# Fitting a nanobody to a DUF3892 domain-containing protein

How do you grip a surface made largely of polar side chains and exposed backbone? That was the problem posed by this site on a DUF3892 domain-containing protein from unclassified Chloroflexota. Water already satisfies such groups, so a binder must replace it with well-aimed hydrogen bonds and make use of the scattered nonpolar patches. Every structure and binding outcome here was computed rather than measured.

Here was the target: MKKNKFDGVLEAVRVDQNDQLLLAKIYEKRGVVWSDHFLVNREDFIQRIKNGNVFVVGTRQYKLGSSFETSDSVQLSLNNEQAYIRLDQENSPSDNLKNLPRF

And here was the starting nanobody: QVQLQESGGGLVQPGGSLRLSCIASGRTSSIIYMGWFRQVPGKERTFVSGILSSGDSTYYVNSVKGRFTISRDRAKNTVYLQMNSLKPEDTAVYYCAAILFGAPEKYWGQGTQVTVSS

Co-folded model of the target and the binder:
Amino acid sequence: MKKNKFDGVLEAVRVDQNDQLLLAKIYEKRGVVWSDHFLVNREDFIQRIKNGNVFVVGTRQYKLGSSFETSDSVQLSLNNEQAYIRLDQENSPSDNLKNLPRF
Amino acid sequence: QVQLQESGGGLVQPGGSLRLSCIASGRTSSIIYMGWFRQVPGKERTFVSGILSSGDSTYYVNSVKGRFTISRDRAKNTVYLQMNSLKPEDTAVYYCAAILFGAPEKYWGQGTQVTVSS
């Protein structure tokens, strides 16, 4: 498996009372280096995915530089012209963020 | 695994049109997104247009909205980019990309050159 093939890493989320994403804490690839983590809102995060950027769930391994331990790929589900953020393959009108860390 | 083959590039005058095609083969049933990116020498590939597998929702970078149209033929596993009102700044190698469910990377074609010059 090749390291860091993805465009971004979703590390943690802030959610509303219905467990729907409000803020995403992410890293993104900038050429040959990675950013430090920063926050983007729901619309901004969705737009990155719409622009063809592959995001995976993960955590940064700072001892190894820009190494990440990763898991699920982040997908969009479209329902009634609304985009939902999912870590599974189901096409439902809600986010599914599994046990992704909340902050 | 998928393989992508672009075609349709060429030399056109400003204001002209081209239609790019990208045929996908292999594990095409896993494709969740197909799109077009472009690259000029010395710079990174940048997003042009994309289409989601579900619902055929389409997205464009602002500089091409109203001029480019992405579409797909599911039966042929083919995505098209109709490029109208071409400008010199549209000159680039255009790459087709596919994203498969669960895969951490995009799959890329070999690219097709588009040159807009008088």
């Amino acid at each position: 498996m090749k390291k860091n093939k993805f465009d971004g890493v979703l590390e943690a989320v802030r959610v509303d009372q219905n467990d729907q994403l409000l803020l995403a804490k992410i890293y993104e690839k900038r050429g040959v280096v990675w950013s430090d983590h920063f926050l983007v809102n729901r619309e901004d995060f969705i737009q990155r995915i719409k622009n063809g950027n592959v995001f995976v769930v993960g955590t940064r391994q700072y001892k190894l530089g820009s190494s990440f331990e990763t898991s699920d790929s982040v997908q969009l589900s479209l329902n009634n012209e609304q985009a939902y953020i999912r870590l599974d393959q189901e096409n439902s009108p809600s986010d599914n963020l599994k046990n992704l860390p909340r902050f | 695994q998928v393989q992508l083959q672009e075609s349709g590039g060429g030399l056109v005058q400003p204001g002209g049109s081209l239609r790019l095609s990208c045929i996908a083969s292999g594990r095409t049933s896993s494709i969740i997104y197909m799109g077009w990116f472009r690259q000029v020498p010395g710079k990174e590939r940048t997003f042009v247009s994309g289409i989601l597998s579900s619902g055929d929702s389409t997205y464009y970078v602002n500089s091409v909205k109203g001029r480019f149209t992405i579409s797909r033929d599911r039966a042929k596993n083919t995505v098209y980019l109709q490029m109208n009102s071409l400008k010199p700044e549209d000159t680039a190698v255009y790459y087709c990309a596919a994203i498969l469910f669960g895969a951490p990377e995009k799959y890329w074609g070999q690219g097709t050159q588009v040159t807009v010059s008088s």

Numbering ran sequentially along each chain, without an antibody scheme. Every substitution was in the binder, and each trial was built on and compared with the template, the best design so far.

## Trial 1: Y33A, Y59R, F101A

Following Y33A, Y59R and F101A, the nanobody was predicted to bind far more weakly. Y33 in CDR1 had hydrogen-bonded to the backbone of target K50 and G52. Y59 in CDR2 had rested on target K50, and F101 in CDR3 on target Q75, D88 and Q89. No reliable complex emerged, perhaps because so much aromatic surface vanished together.

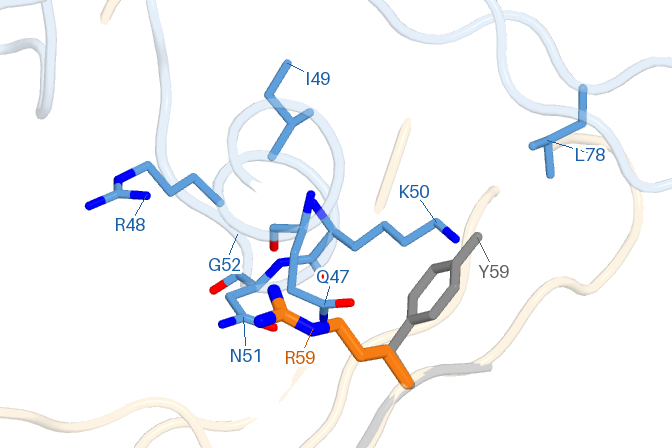
Y59R overlaid on the template's pose near target K50 and N51, with the old side chain gray, the new orange and target residues blue. The close-ups each come from a single predicted structure, whose polar contacts are dashed; some don't hold up in repeat predictions, and the text doesn't count them.

## Trial 2: Y59V

When Y59V was made, predicted binding stayed about level, and the template was kept. Valine still reached target K50, suggesting that this contact needed no ring. Elsewhere, binder G102 gained a backbone hydrogen bond to target S73.

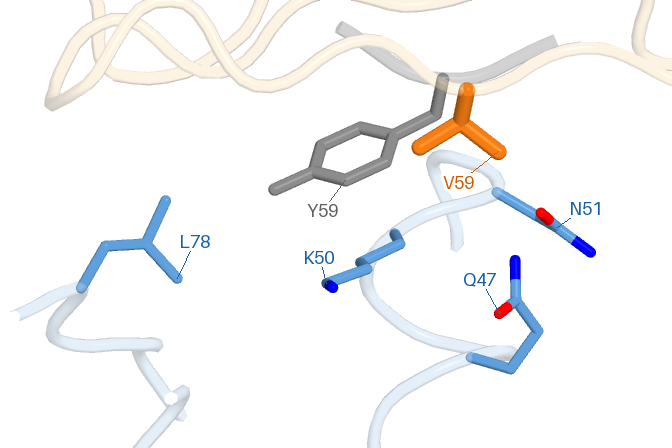
Y59V beside target Q47, K50 and N51.

## Trial 3: L52F, S54V, Y59D

Introduced together into CDR2, L52F, S54V and Y59D were a large setback for modelled binding. Binder L52 had leaned on target L78 and binder Y59 on target K50, while binder S54 had no steady partner. The variant could not be placed reliably, leaving the cause open.

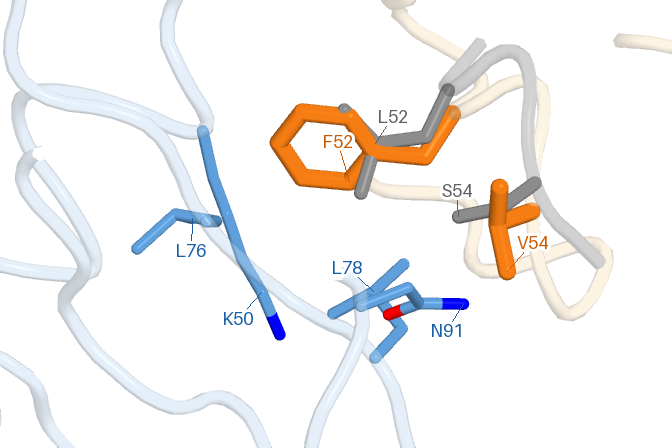
L52F and S54V near target K50, L76 and L78.

## Trial 4: Y33N, I99V, P104Q

Predicted binding by the Y33N, I99V, P104Q variant trailed far behind the template's. In CDR3, I99 had covered target G52 and V54, and P104 had paired backbone to backbone with target F6. Shortening binder residues 33 and 99 may have loosened the fit around target G52, though the new arrangement was uncertain.

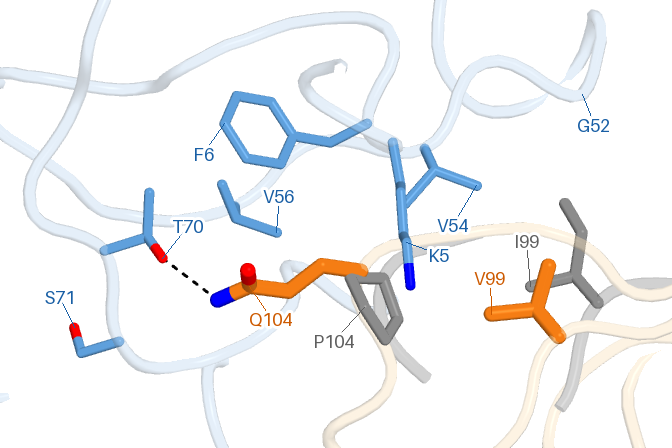
P104Q and I99V near target F6, G52 and V54.

## Trial 5: I32L, F101T, G102V

Following I32L, F101T and G102V, computed binding was much weaker. I32 in CDR1 had grazed target Q75, and G102 in CDR3 had brushed target S73 and Q75. With the binder's F101 ring also gone and no dependable structure, the effects could not be separated.

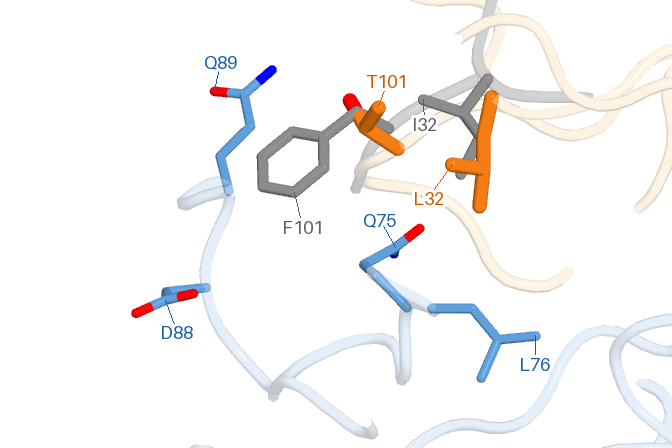
F101T and I32L overlaid on the template's pose near target Q75 and Q89.

## Trial 6: Y59L

When Y59L was made, predicted binding fell sharply, and the contact with target K50 could no longer be traced. Valine had been tolerated, so hydrophobicity alone seemed insufficient. Leucine branches farther from the backbone, but the contacts did not explain the difference.

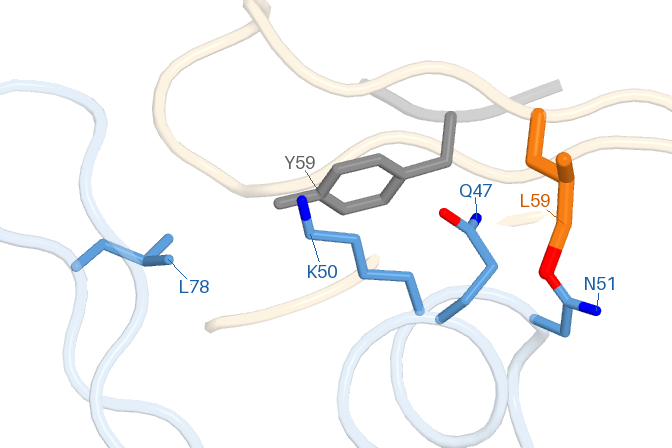
Y59L beside target Q47, K50 and N51.

## Trial 7: I32L

Introduced alone, I32L was a major setback for predicted binding. Isoleucine had only skimmed target Q75, yet its isomer left the binder without a convincing placement. Perhaps the β-branched side chain helped shape CDR1.

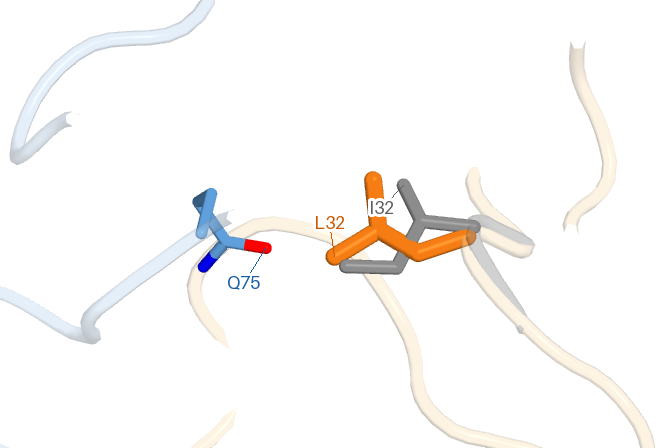
I32L overlaid on the template's pose beside target Q75.

## Trial 8: L52F, Y59W, P104Q

Modelled binding by the L52F, Y59W, P104Q variant surpassed the template's. Binder F52 reached beyond target L78 to K50 and L76. Binder W59 spread from target K50 to Q47 and N51, hydrogen-bonding to the latter. Binder Q104 kept the backbone pairing with target F6, met target V56 and hydrogen-bonded to the backbone of target S71. The backbones of binder G102 and A103 also bonded to target S73.

Broader packing and better-satisfied polar groups plausibly helped, though no substitution could claim sole credit. All three entered the template.

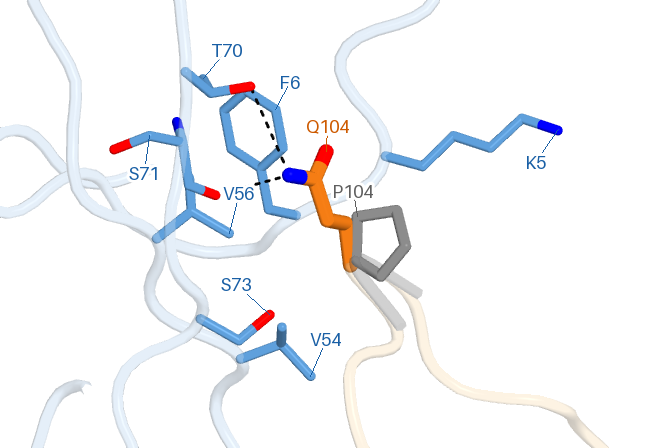
P104Q among target F6, V56 and S71.

## Trial 9: W59Y, F101P, Q104P

Following W59Y, F101P and Q104P, the nanobody was expected to bind far more weakly. The reversions removed side chains that had bonded to target N51 and S71, while proline replaced the ring against target Q75 and Q89. No trustworthy complex showed which mattered.

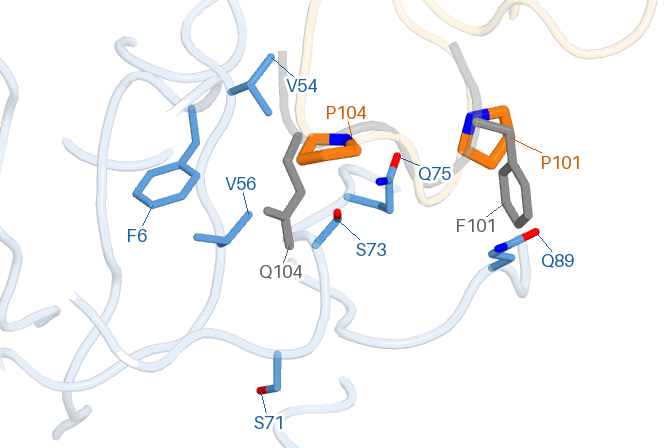
Q104P and F101P near target V56, S71, Q75 and Q89.

## Trial 10: K106R

When K106R was made in CDR3, predicted binding went down. Arginine preserved lysine's salt bridge to target D7 and its hydrogen bond to the backbone of target G52, and even added packing there. The contacts left this loss unexplained.

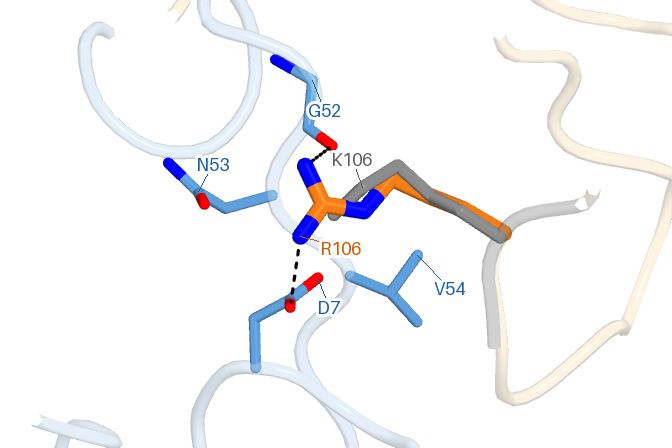
K106R beside target D7 and G52.

## Trial 11: F101P

On its own, F101P was a large setback for computed binding. Packing against target Q75 and Q89 gave way to an uncertain placement. Proline restricts the backbone and lacks an amide hydrogen, so it may have distorted CDR3, here and in trial 9.

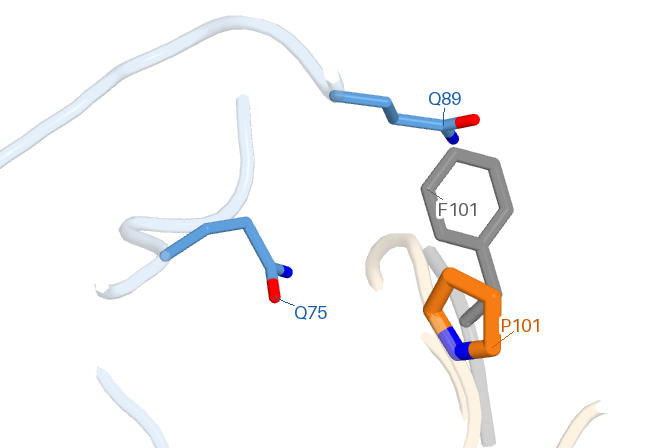
F101P beside target Q75 and Q89.

## Trial 12: F52L, W59Q, F101E

Predicted binding by the F52L, W59Q, F101E variant fell far short of the template's. The lost rings had covered target residues including L76, K50 and Q89. Smaller or more polar replacements probably packed less well, although their positions were unresolved.

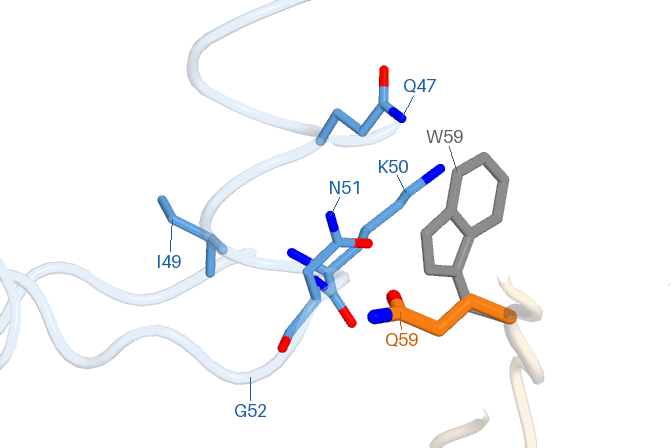
W59Q overlaid on the template's pose near target Q47, K50 and N51.

## Trial 13: W59V

Following W59V, the nanobody was predicted to bind more strongly, and valine joined the template. It kept the contact with target K50 while surrendering tryptophan's contacts with target Q47 and N51, hydrogen bond included. Those losses did not explain a gain, but the result suggested that trial 8 owed its improvement to one or both of the other substitutions.

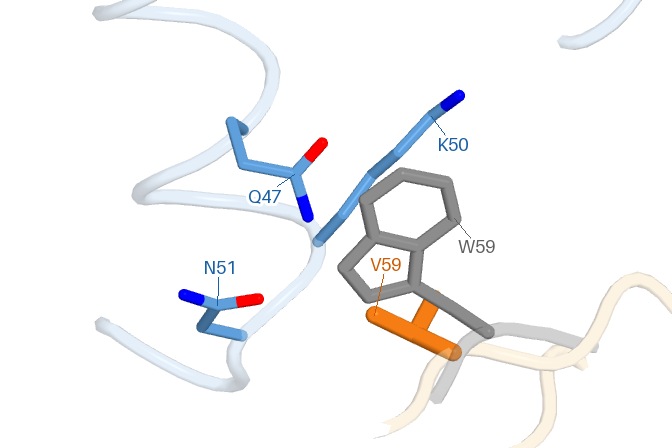
W59V beside target Q47, K50 and N51.

## Trial 14: F52E, G102N, E105D

When F52E, G102N and E105D were made, modelled binding dropped steeply, with no credible complex. Glutamate may have been costly to bury against target L76 and L78. Asparagine could also have disturbed the backbone bond to target S73, and the shorter aspartate could have strained CDR3's salt bridge to target K5.

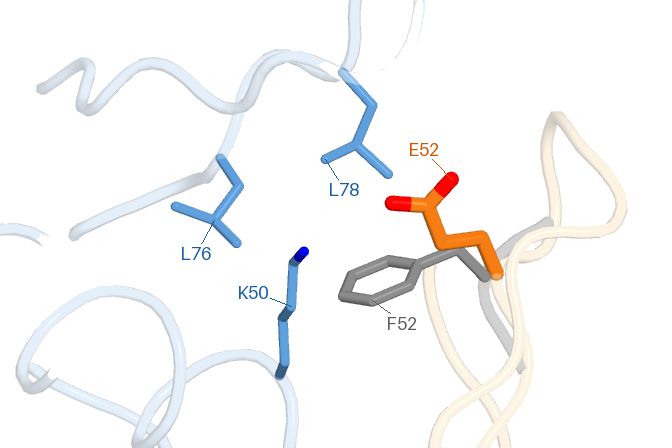
F52E overlaid on the template's pose near target K50, L76 and L78.

## Trial 15: Y33L, G102W, Q104I

Together, Y33L, G102W and Q104I were a severe setback for predicted binding. Leucine and isoleucine could not supply the old side-chain hydrogen bonds to the target backbone at K50, G52 and S71, and tryptophan may have crowded target S73. The model was too uncertain to distinguish these possibilities.

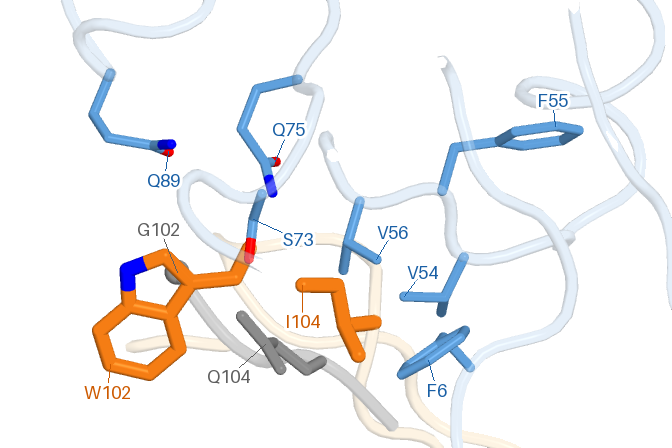
Q104I and G102W overlaid on the template's pose near target F6, V56 and S73.

## Trial 16: I99L

Computed binding by the I99L variant lagged far behind the template's. Leucine still touched target V54 but lost target G52, and binder Q104 lost its backbone pairing with target F6. Moving one methyl group apparently unsettled CDR3 several residues away.

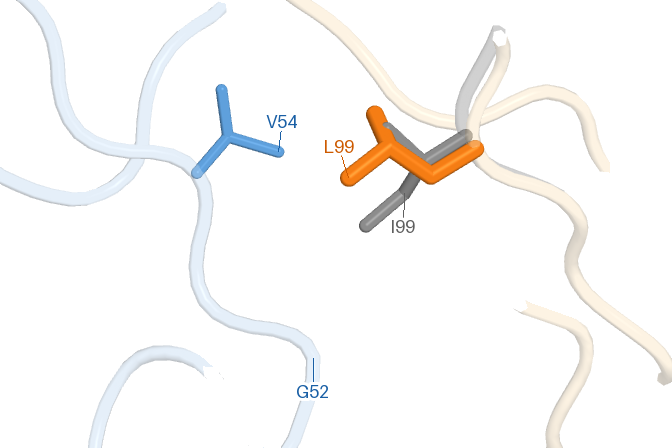
I99L beside target G52 and V54.

## Trial 17: G102T

Following G102T, predicted binding was far weaker. Glycine's backbone had bonded to target S73, whereas the threonine variant found no clear placement. Valine, asparagine and tryptophan here had also accompanied large losses, suggesting that the loop needed glycine's small size or flexibility.

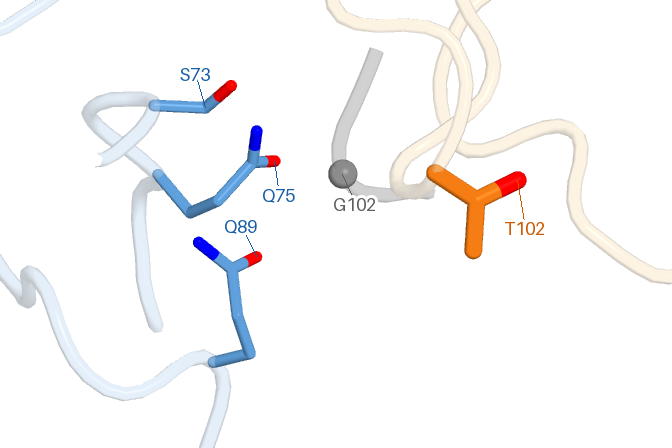
G102T overlaid on the template's pose near target S73 and Q75.

## Trial 18: Q104F

When Q104F was made, predicted binding stayed roughly put, and the template retained glutamine. Phenylalanine kept the contacts with target F6 and V56 and added packing against target S73. The hydrogen bond to target S71 disappeared, as did binder A103's bond to target S73, so packing may have offset lost polar contacts.

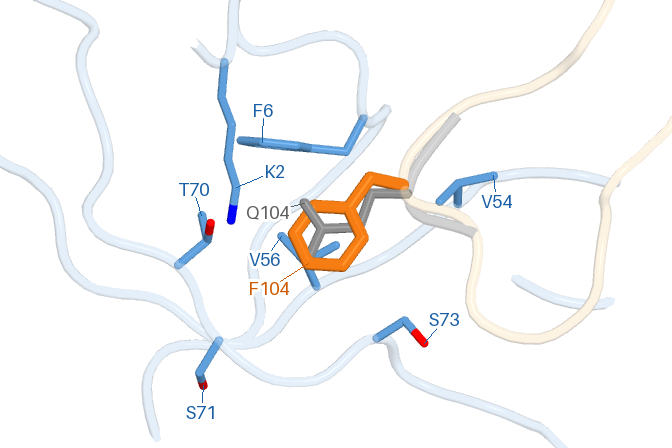
Q104F among target F6, V56, S71 and S73.

## Trial 19: F101I

Introduced into the template, F101I was an improvement for predicted binding and was kept. Isoleucine lay against target Q89, as phenylalanine had. Target Q75, however, gained packing from binder I32 and hydrogen bonds from the backbones of binder L100 and G102. The smaller side chain seemingly let the loop settle closer.

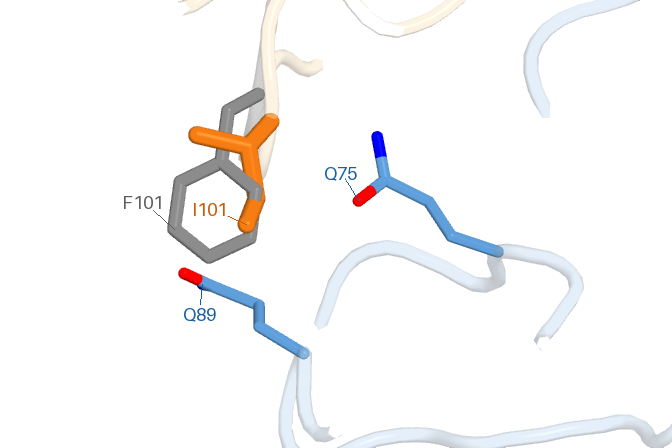
F101I beside target Q75 and Q89.

## The design with L52F, Y59V, F101I and P104Q

That last variant was the best overall, with a confidently modelled interface and far better predicted binding than the start.

Its sequence was: QVQLQESGGGLVQPGGSLRLSCIASGRTSSIIYMGWFRQVPGKERTFVSGIFSSGDSTVYVNSVKGRFTISRDRAKNTVYLQMNSLKPEDTAVYYCAAILIGAQEKYWGQGTQVTVSS

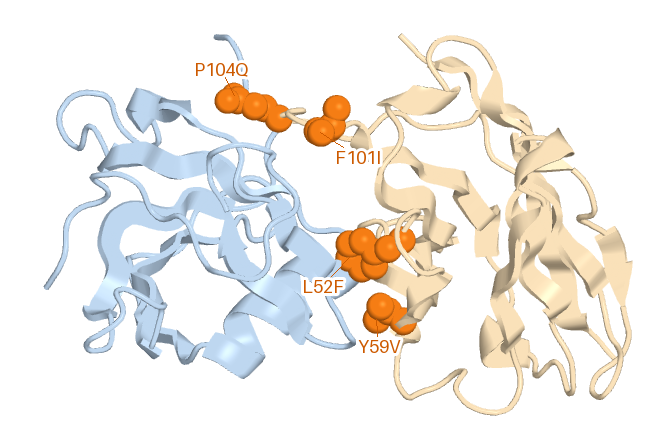
The final complex, with the target pale blue, the binder pale orange and side chains that differ from the start as orange spheres.

So what did this target want? In CDR1 and CDR2, the predictions favored keeping I32 against target Q75 and Y33 bonded to the backbone of target K50 and G52. They favored compact valine at binder position 59 and, though never tested alone, phenylalanine at 52 over target L76 and L78. The framework's F37, E44 and F47 also met the target but were never varied.

In CDR3, they favored isoleucine at 99 and 101 and glycine at 102, with the loop's backbone bonding to target S73 and Q75. Binder position 104 accepted glutamine or phenylalanine against target V56, while binder E105 and K106 supplied opposite charges to target K5 and D7.

The predictions disfavored stripping several aromatic rings at once, proline at binder position 101 and added bulk at 102. They also warned against trusting mild-looking substitutions in the binder: arginine at 106 lost ground, and leucine at 32, 59 or 99 lost a great deal.